User: The target is endoribonuclease YbeY from Actinomycetota, possibly a single domain of it, and the binder is a nanobody. What site does it cover?

Target: MIDVEVDNRSGVAVDAAAAVALARRVLAEEGIEQAELGIAFVGPDEIRALKAEHLGVDEATDVLSFPIDGRDELPEGVPRALGDVVVCPQVVGDEWRWPLVHGLLHLLGYGHGREMESRERALLGMTA

Starting nanobody: EVQLVESGGRLVRTGGSLRLSCAASGRTGSVNAMGWFRQAPGKEREVVAAIYWIIRRTWHADFVKGRFTISRDNAKNTVYLQMNSLKPEDTAVYYCAAKSYDLRTDKKHDYWGQGTQVTVSS

Predicted complex (target, then binder):
Amino acid sequence: MIDVEVDNRSGVAVDAAAAVALARRVLAEEGIEQAELGIAFVGPDEIRALKAEHLGVDEATDVLSFPIDGRDELPEGVPRALGDVVVCPQVVGDEWRWPLVHGLLHLLGYGHGREMESRERALLGMTA
Amino acid sequence: EVQLVESGGRLVRTGGSLRLSCAASGRTGSVNAMGWFRQAPGKEREVVAAIYWIIRRTWHADFVKGRFTISRDNAKNTVYLQMNSLKPEDTAVYYCAAKSYDLRTDKKHDYWGQGTQVTVSS
Repeated sequence: MIDVEVDNRSGVAVDAAAAVALARRVLAEEGIEQAELGIAFVGPDEIRALKAEHLGVDEATDVLSFPIDGRDELPEGVPRALGDVVVCPQVVGDEWRWPLVHGLLHLLGYGHGREMESRERALLGMTA
Repeated sequence: EVQLVESGGRLVRTGGSLRLSCAASGRTGSVNAMGWFRQAPGKEREVVAAIYWIIRRTWHADFVKGRFTISRDNAKNTVYLQMNSLKPEDTAVYYCAAKSYDLRTDKKHDYWGQGTQVTVSS
């Protein structure tokens, strides 16, 4: 069971159902059958504050990821909490799918580099 | 580094109530989840409840649903576990735990408190 919670605090309309569907597809393609995660859409001031608080850099950004369990081995009965992805629609515009996929892969333990870029292209390009 | 200090564990009768507290101090800015675990003598540690920072959601194990509630005091970096309708099988050492993720280094850290004893008498 994939439990995706969406919280839109950005002040602009977002297609939450599409975001949930994309997250479920990414997790299915990545072999995740049970997990909980959150997707937050926030305004530029809020994502800037989160970045400053967690990275010490005071600048706007398109996406932040806050991993928790990833693919770690978990004790029996412990739910897999992947973490949260925070997206700023005002920064990303209509191309919000790419930053969301990027953030989800980061929750799953991908680092920046060739492997993540390959998976991003596979997940996004196959629908074109 | 994050330090966690639990308090509030004591002896209580079956059917009674108890509130546990966990105070976090130190470099708490990178903490993105906190929770409660418990361990009874001779048993493995098990998760009781969790609370998440960024999207502010909670989770409770099935064996405590309707009886225990995790909550957070945003102003004090303190997490609580309200325990109602206590049963002898709830007797355990209760541990506070926190997970942090440092965005600058991509490092995850787990932190644990020292534990607080809860004993539920018949």

Advisor: The site combines a nonpolar patch, including target Leu55, Phe66, Pro67 and Ile68, with the acidic Glu36, Asp69, Asp72 and Asp84. Numbering runs sequentially along each chain, without an antibody scheme. Every structure and outcome here is a computed prediction, with no binding measurements behind it.

User: What does p.Leu103Ile do to the nanobody?

Advisor: Leu103, in CDR3, rests against target His54, Leu55 and Phe66. Predicted binding is essentially unchanged, so the starting sequence remains the working design, on which mutants are built. Isoleucine gives up Phe66 but keeps the other contacts, which apparently suffice.

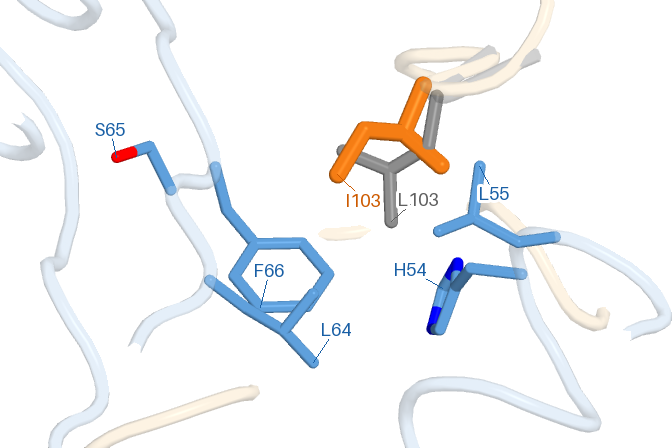
The p.Leu103Ile replacement, with the old side chain gray, the new one orange, and target residues including His54, Leu55 and Phe66 blue. These views use one predicted model apiece and draw its polar contacts as dashes; the description keeps to bonds found in a majority of the models.

User: How about p.Trp59Asp?

Advisor: Trp59 in CDR2 lies against target Pro79. The mutant is disfavored by the calculation. Aspartate loses that contact and sits near target Glu36, while binder Arg57 loses its salt bridge to target Asp84. Charge repulsion and lost nonpolar surface probably outweigh a new backbone hydrogen bond from binder Ile54 to target Arg9.

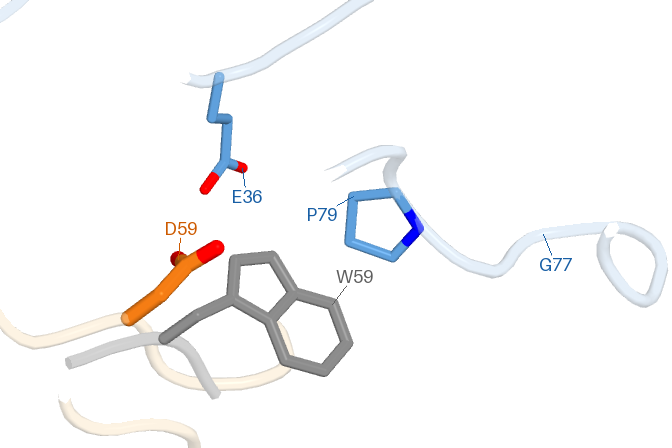
The p.Trp59Asp replacement beside target Glu36 and Pro79.

User: And p.Arg57His?

Advisor: Arg57 in CDR2 forms salt bridges with target Glu36 and Asp84 and touches Glu5 and Leu37. Predicted binding is reduced, so arginine stays. Histidine makes only a hydrogen bond to Glu36, probably because it is too short and too rarely charged to span these acids.

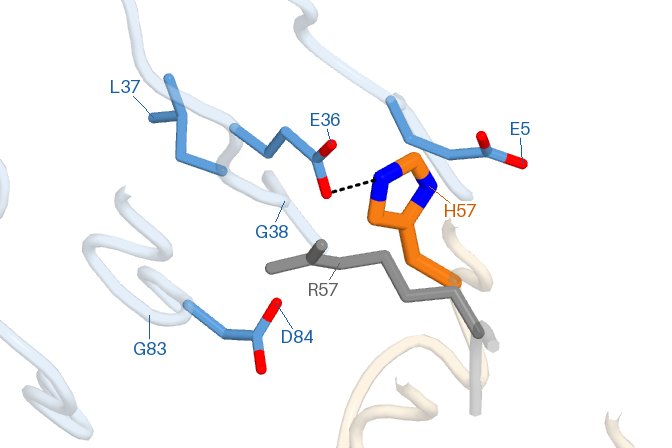
The p.Arg57His replacement with target Glu5, Glu36 and Asp84.

User: What happens with p.Gly29Phe?

Advisor: Gly29 in CDR1 hydrogen-bonds through its backbone to target His54. The replacement is computed to be favorable and enters the working design. Phenylalanine only grazes His54, but binder Tyr52 gains contact and a hydrogen bond with target Glu36, and binder Arg57 reaches target Gly38. The benefit may be indirect, since the ring's own contacts hardly explain it.

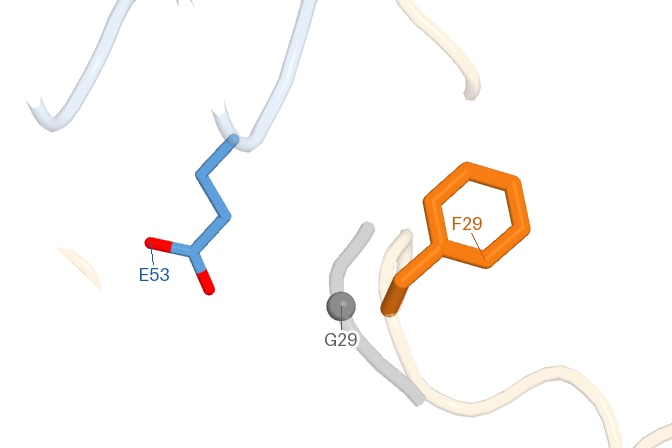
The p.Gly29Phe replacement near target Glu53.

User: What about p.Lys108His?

Advisor: Lys108 in CDR3 makes a salt bridge with target Asp72. Histidine here is predicted to be damaging. It touches target Pro67 and Ile68 and hydrogen-bonds to their backbone, but this seems not to repay the lost charge pair.

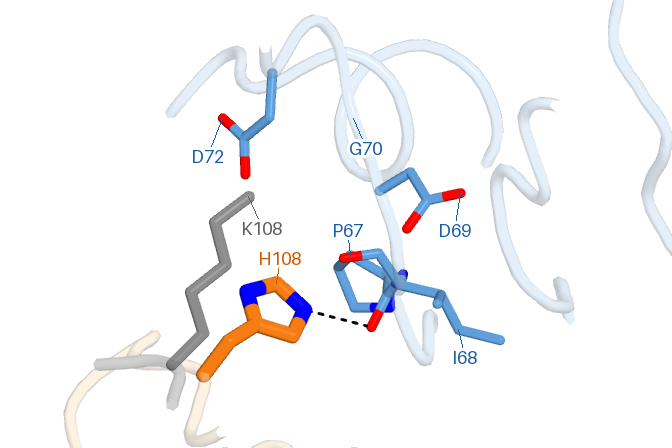
The p.Lys108His replacement alongside target Pro67, Ile68 and Asp72.

User: How does p.Leu103Val fare?

Advisor: Binder Leu103 still meets target His54, Leu55 and Phe66. The calculation disfavors this mutant. Valine retains only Leu55, suggesting that it is too short for a patch where isoleucine could still reach His54.

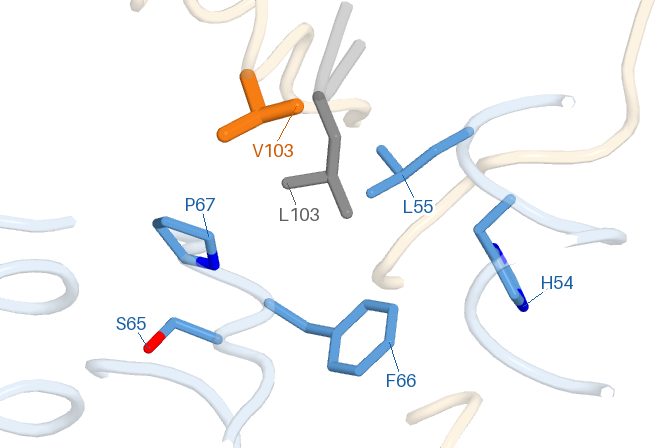
The p.Leu103Val replacement facing target His54, Leu55 and Phe66.

User: And p.Arg57Lys?

Advisor: Binder Arg57 now pairs with target Glu36 and Asp84, hydrogen-bonds to the Gly83 backbone, and touches Glu5, Leu37 and Gly38. Lysine is computed to be unfavorable. It pairs with target Asp3 and Glu36 and still touches Glu5, but loses the rest. Positive charge alone seems insufficient; arginine's broad guanidinium group probably matters for engaging Asp84 and the neighboring backbone.

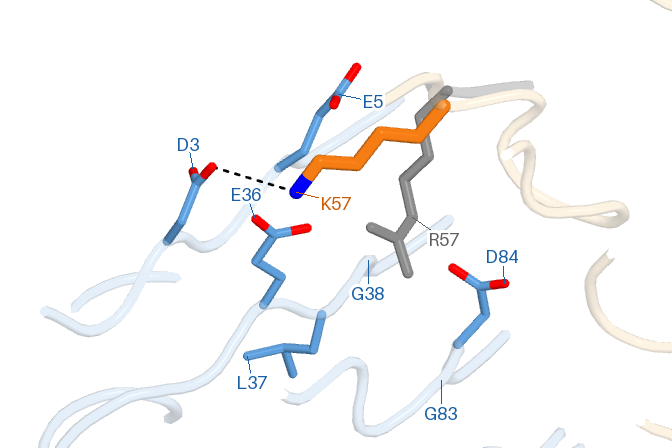
The p.Arg57Lys replacement among target Asp3, Glu36, Gly83 and Asp84.

User: What does p.Leu103Met do?

Advisor: It replaces the binder leucine lying against target His54, Leu55 and Phe66. Predicted binding is improved, and Met103 joins Phe29 in the working design. Methionine keeps those partners and adds target Leu64. Its longer, flexible chain likely reaches further across the patch than leucine, isoleucine or valine can.

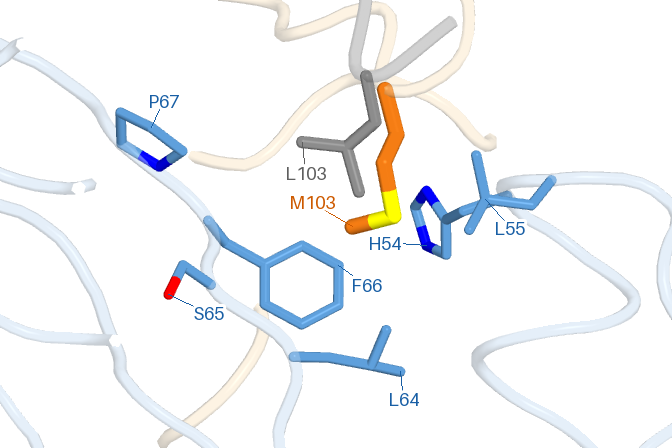
The p.Leu103Met replacement with target His54, Leu55, Leu64 and Phe66.

User: How about p.Lys108Gly?

Advisor: In the working design, Lys108 hydrogen-bonds to the backbone of target Ile68 and Asp69 and pairs with Asp72. The mutant is disfavored by the calculation. Glycine makes no lasting target contact, and as with histidine, the missing salt bridge is a likely cause.

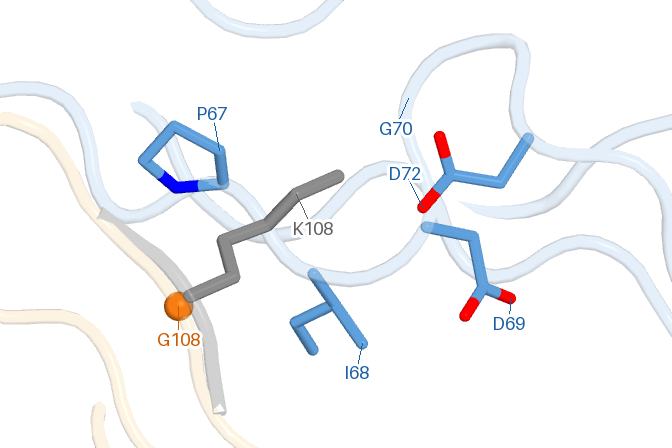
The p.Lys108Gly replacement beside target Ile68, Asp69 and Asp72.

User: What happens with p.Trp59Leu?

Advisor: Binder Trp59 leans on target Pro79. Predicted binding is reduced, so tryptophan stays. Leucine still touches the proline, so no lost partner explains the result. A broad aromatic face may cover the proline ring better than either leucine or aspartate.

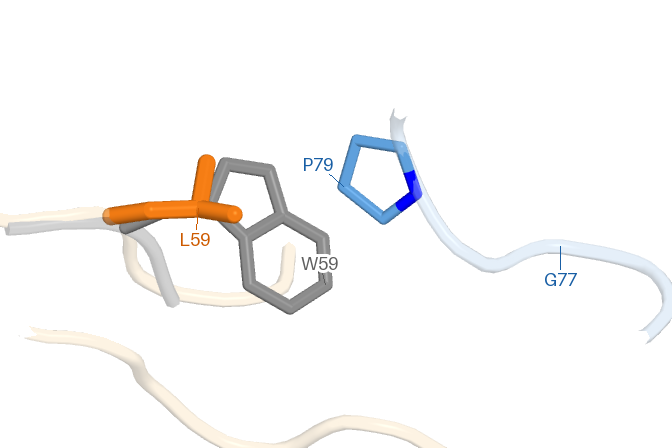
The p.Trp59Leu replacement near target Gly77 and Pro79.

User: And p.Ala33Val?

Advisor: Ala33 in CDR1 touches target Ile68. The replacement is computed to be unfavorable. Valine keeps that contact, but binder Tyr52 loses its contact with target Glu36, binder Arg57 its salt bridge to the same residue, and binder Lys108 its bond to the target Asp69 backbone. The extra bulk may nudge neighboring residues out of place.

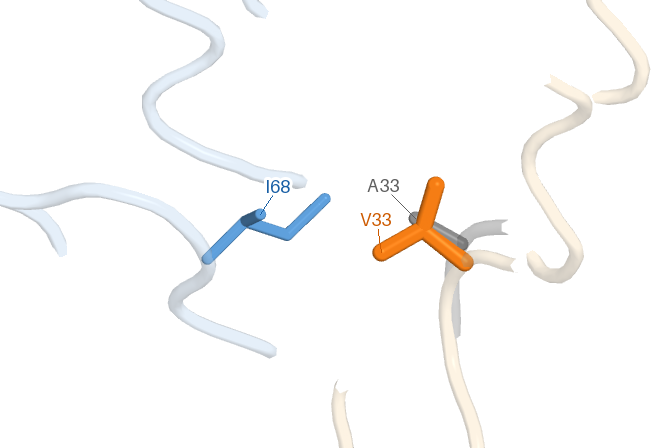
The p.Ala33Val replacement next to target Ile68.

User: What about p.Lys108Arg?

Advisor: Binder Lys108 engages target Asp72 and the backbone of Ile68 and Asp69. Arginine is predicted to be tolerated, with no clear gain, so the working design keeps lysine. It preserves those interactions and also touches target Pro67. Taken with histidine and glycine, this suggests the position needs a long, positive side chain.

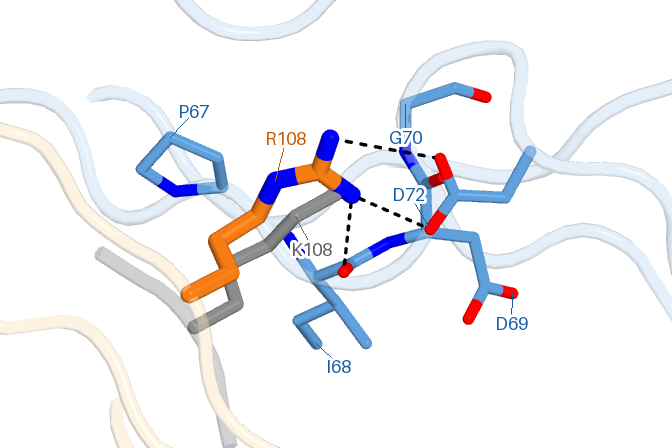
The p.Lys108Arg replacement with target Pro67, Ile68, Asp69 and Asp72.

User: How does p.Tyr101His fare?

Advisor: Tyr101 in CDR3 sits against target Pro67. This mutant is strongly disfavored by the calculation. Histidine still touches Pro67 and even hydrogen-bonds to its backbone. Elsewhere, hydrogen bonds rearrange and binder Met103 loses target Leu64. The contacts do not readily explain so large an effect, though tyrosine's larger ring may help position CDR3.

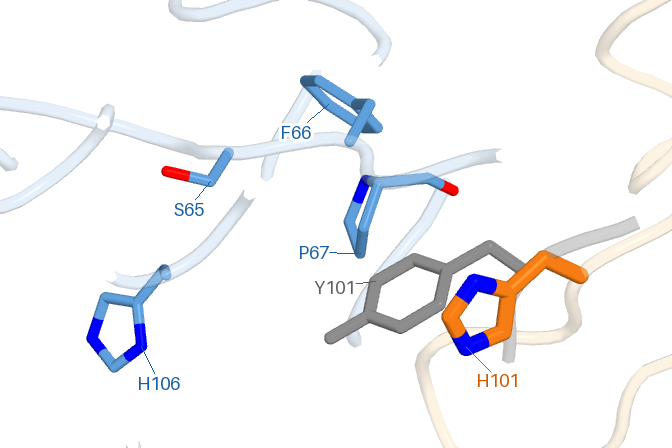
The p.Tyr101His replacement near target Phe66, Pro67 and His106.

User: What does p.Arg57His do in the current working design?

Advisor: Binder Arg57 bridges target Glu36 and Asp84, bonds to the Gly83 backbone, and touches Glu5 and Leu37. Predicted binding is greatly reduced, a larger penalty than in the starting sequence. Histidine manages only a hydrogen bond to target Glu5, again suggesting that this acidic patch needs arginine's reach, shape and charge.

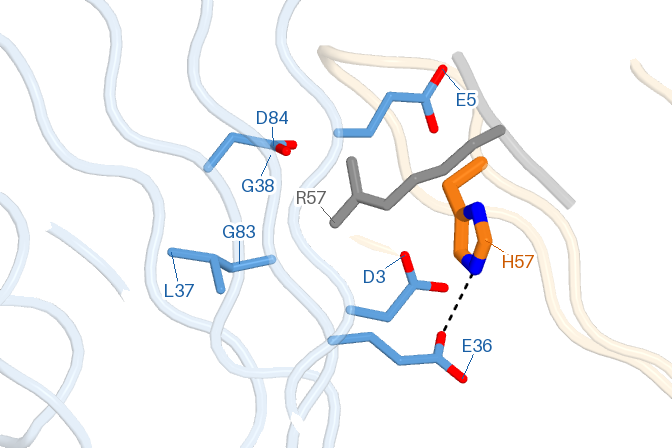
The p.Arg57His replacement among target Glu5, Glu36, Gly83 and Asp84.

User: And p.Asn32Leu?

Advisor: Asn32 in CDR1 hydrogen-bonds to the backbone of target Pro67 and touches Ile68. Leucine is predicted to be advantageous and is carried forward. It gives up the hydrogen bond and settles against target Phe66 and Ile68. Covering these nonpolar side chains probably outweighs that loss and others nearby, including binder Lys108's bond to the target Asp69 backbone.

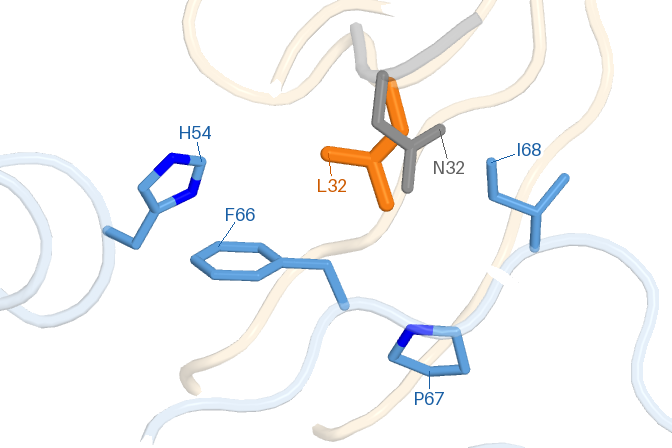
The p.Asn32Leu replacement facing target Phe66, Pro67 and Ile68.

User: Which design is best overall?

Advisor: It is p.Gly29Phe/p.Asn32Leu/p.Leu103Met. Its predicted binding is greatly improved over the start, and its interface is modelled with confidence.

Final nanobody: EVQLVESGGRLVRTGGSLRLSCAASGRTFSVLAMGWFRQAPGKEREVVAAIYWIIRRTWHADFVKGRFTISRDNAKNTVYLQMNSLKPEDTAVYYCAAKSYDMRTDKKHDYWGQGTQVTVSS

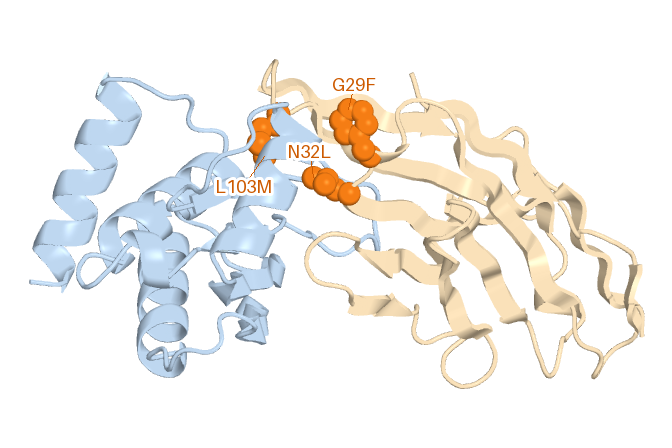
The whole final complex, with the target pale blue, the binder pale orange, and side chains that differ from the start as orange spheres.

User: What does this target want from a binder?

Advisor: The predictions favor nonpolar side chains with enough reach around target Phe66: methionine at binder position 103, extending to target Leu64, and leucine at 32, covering target Ile68. They also favor large aromatic rings against the target's prolines, with binder Tyr101 on Pro67 and binder Trp59 on Pro79. Phenylalanine is preferred to glycine at binder position 29, for less clear reasons.

For the acidic regions, they favor arginine at binder position 57, bridging target Glu36 and Asp84, and lysine or arginine at 108, pairing with target Asp72. Binder Tyr52, Ile54, Ile55 and Lys99 also line the interface, but no replacement tests them.

The predictions argue against removing the positive charge at binder positions 57 or 108, using lysine at 57, shrinking 59, 101 or 103, enlarging 33 to valine, or placing an acid near target Glu36. A new hydrogen bond is no guarantee of improvement when it costs a salt bridge or a well-placed ring.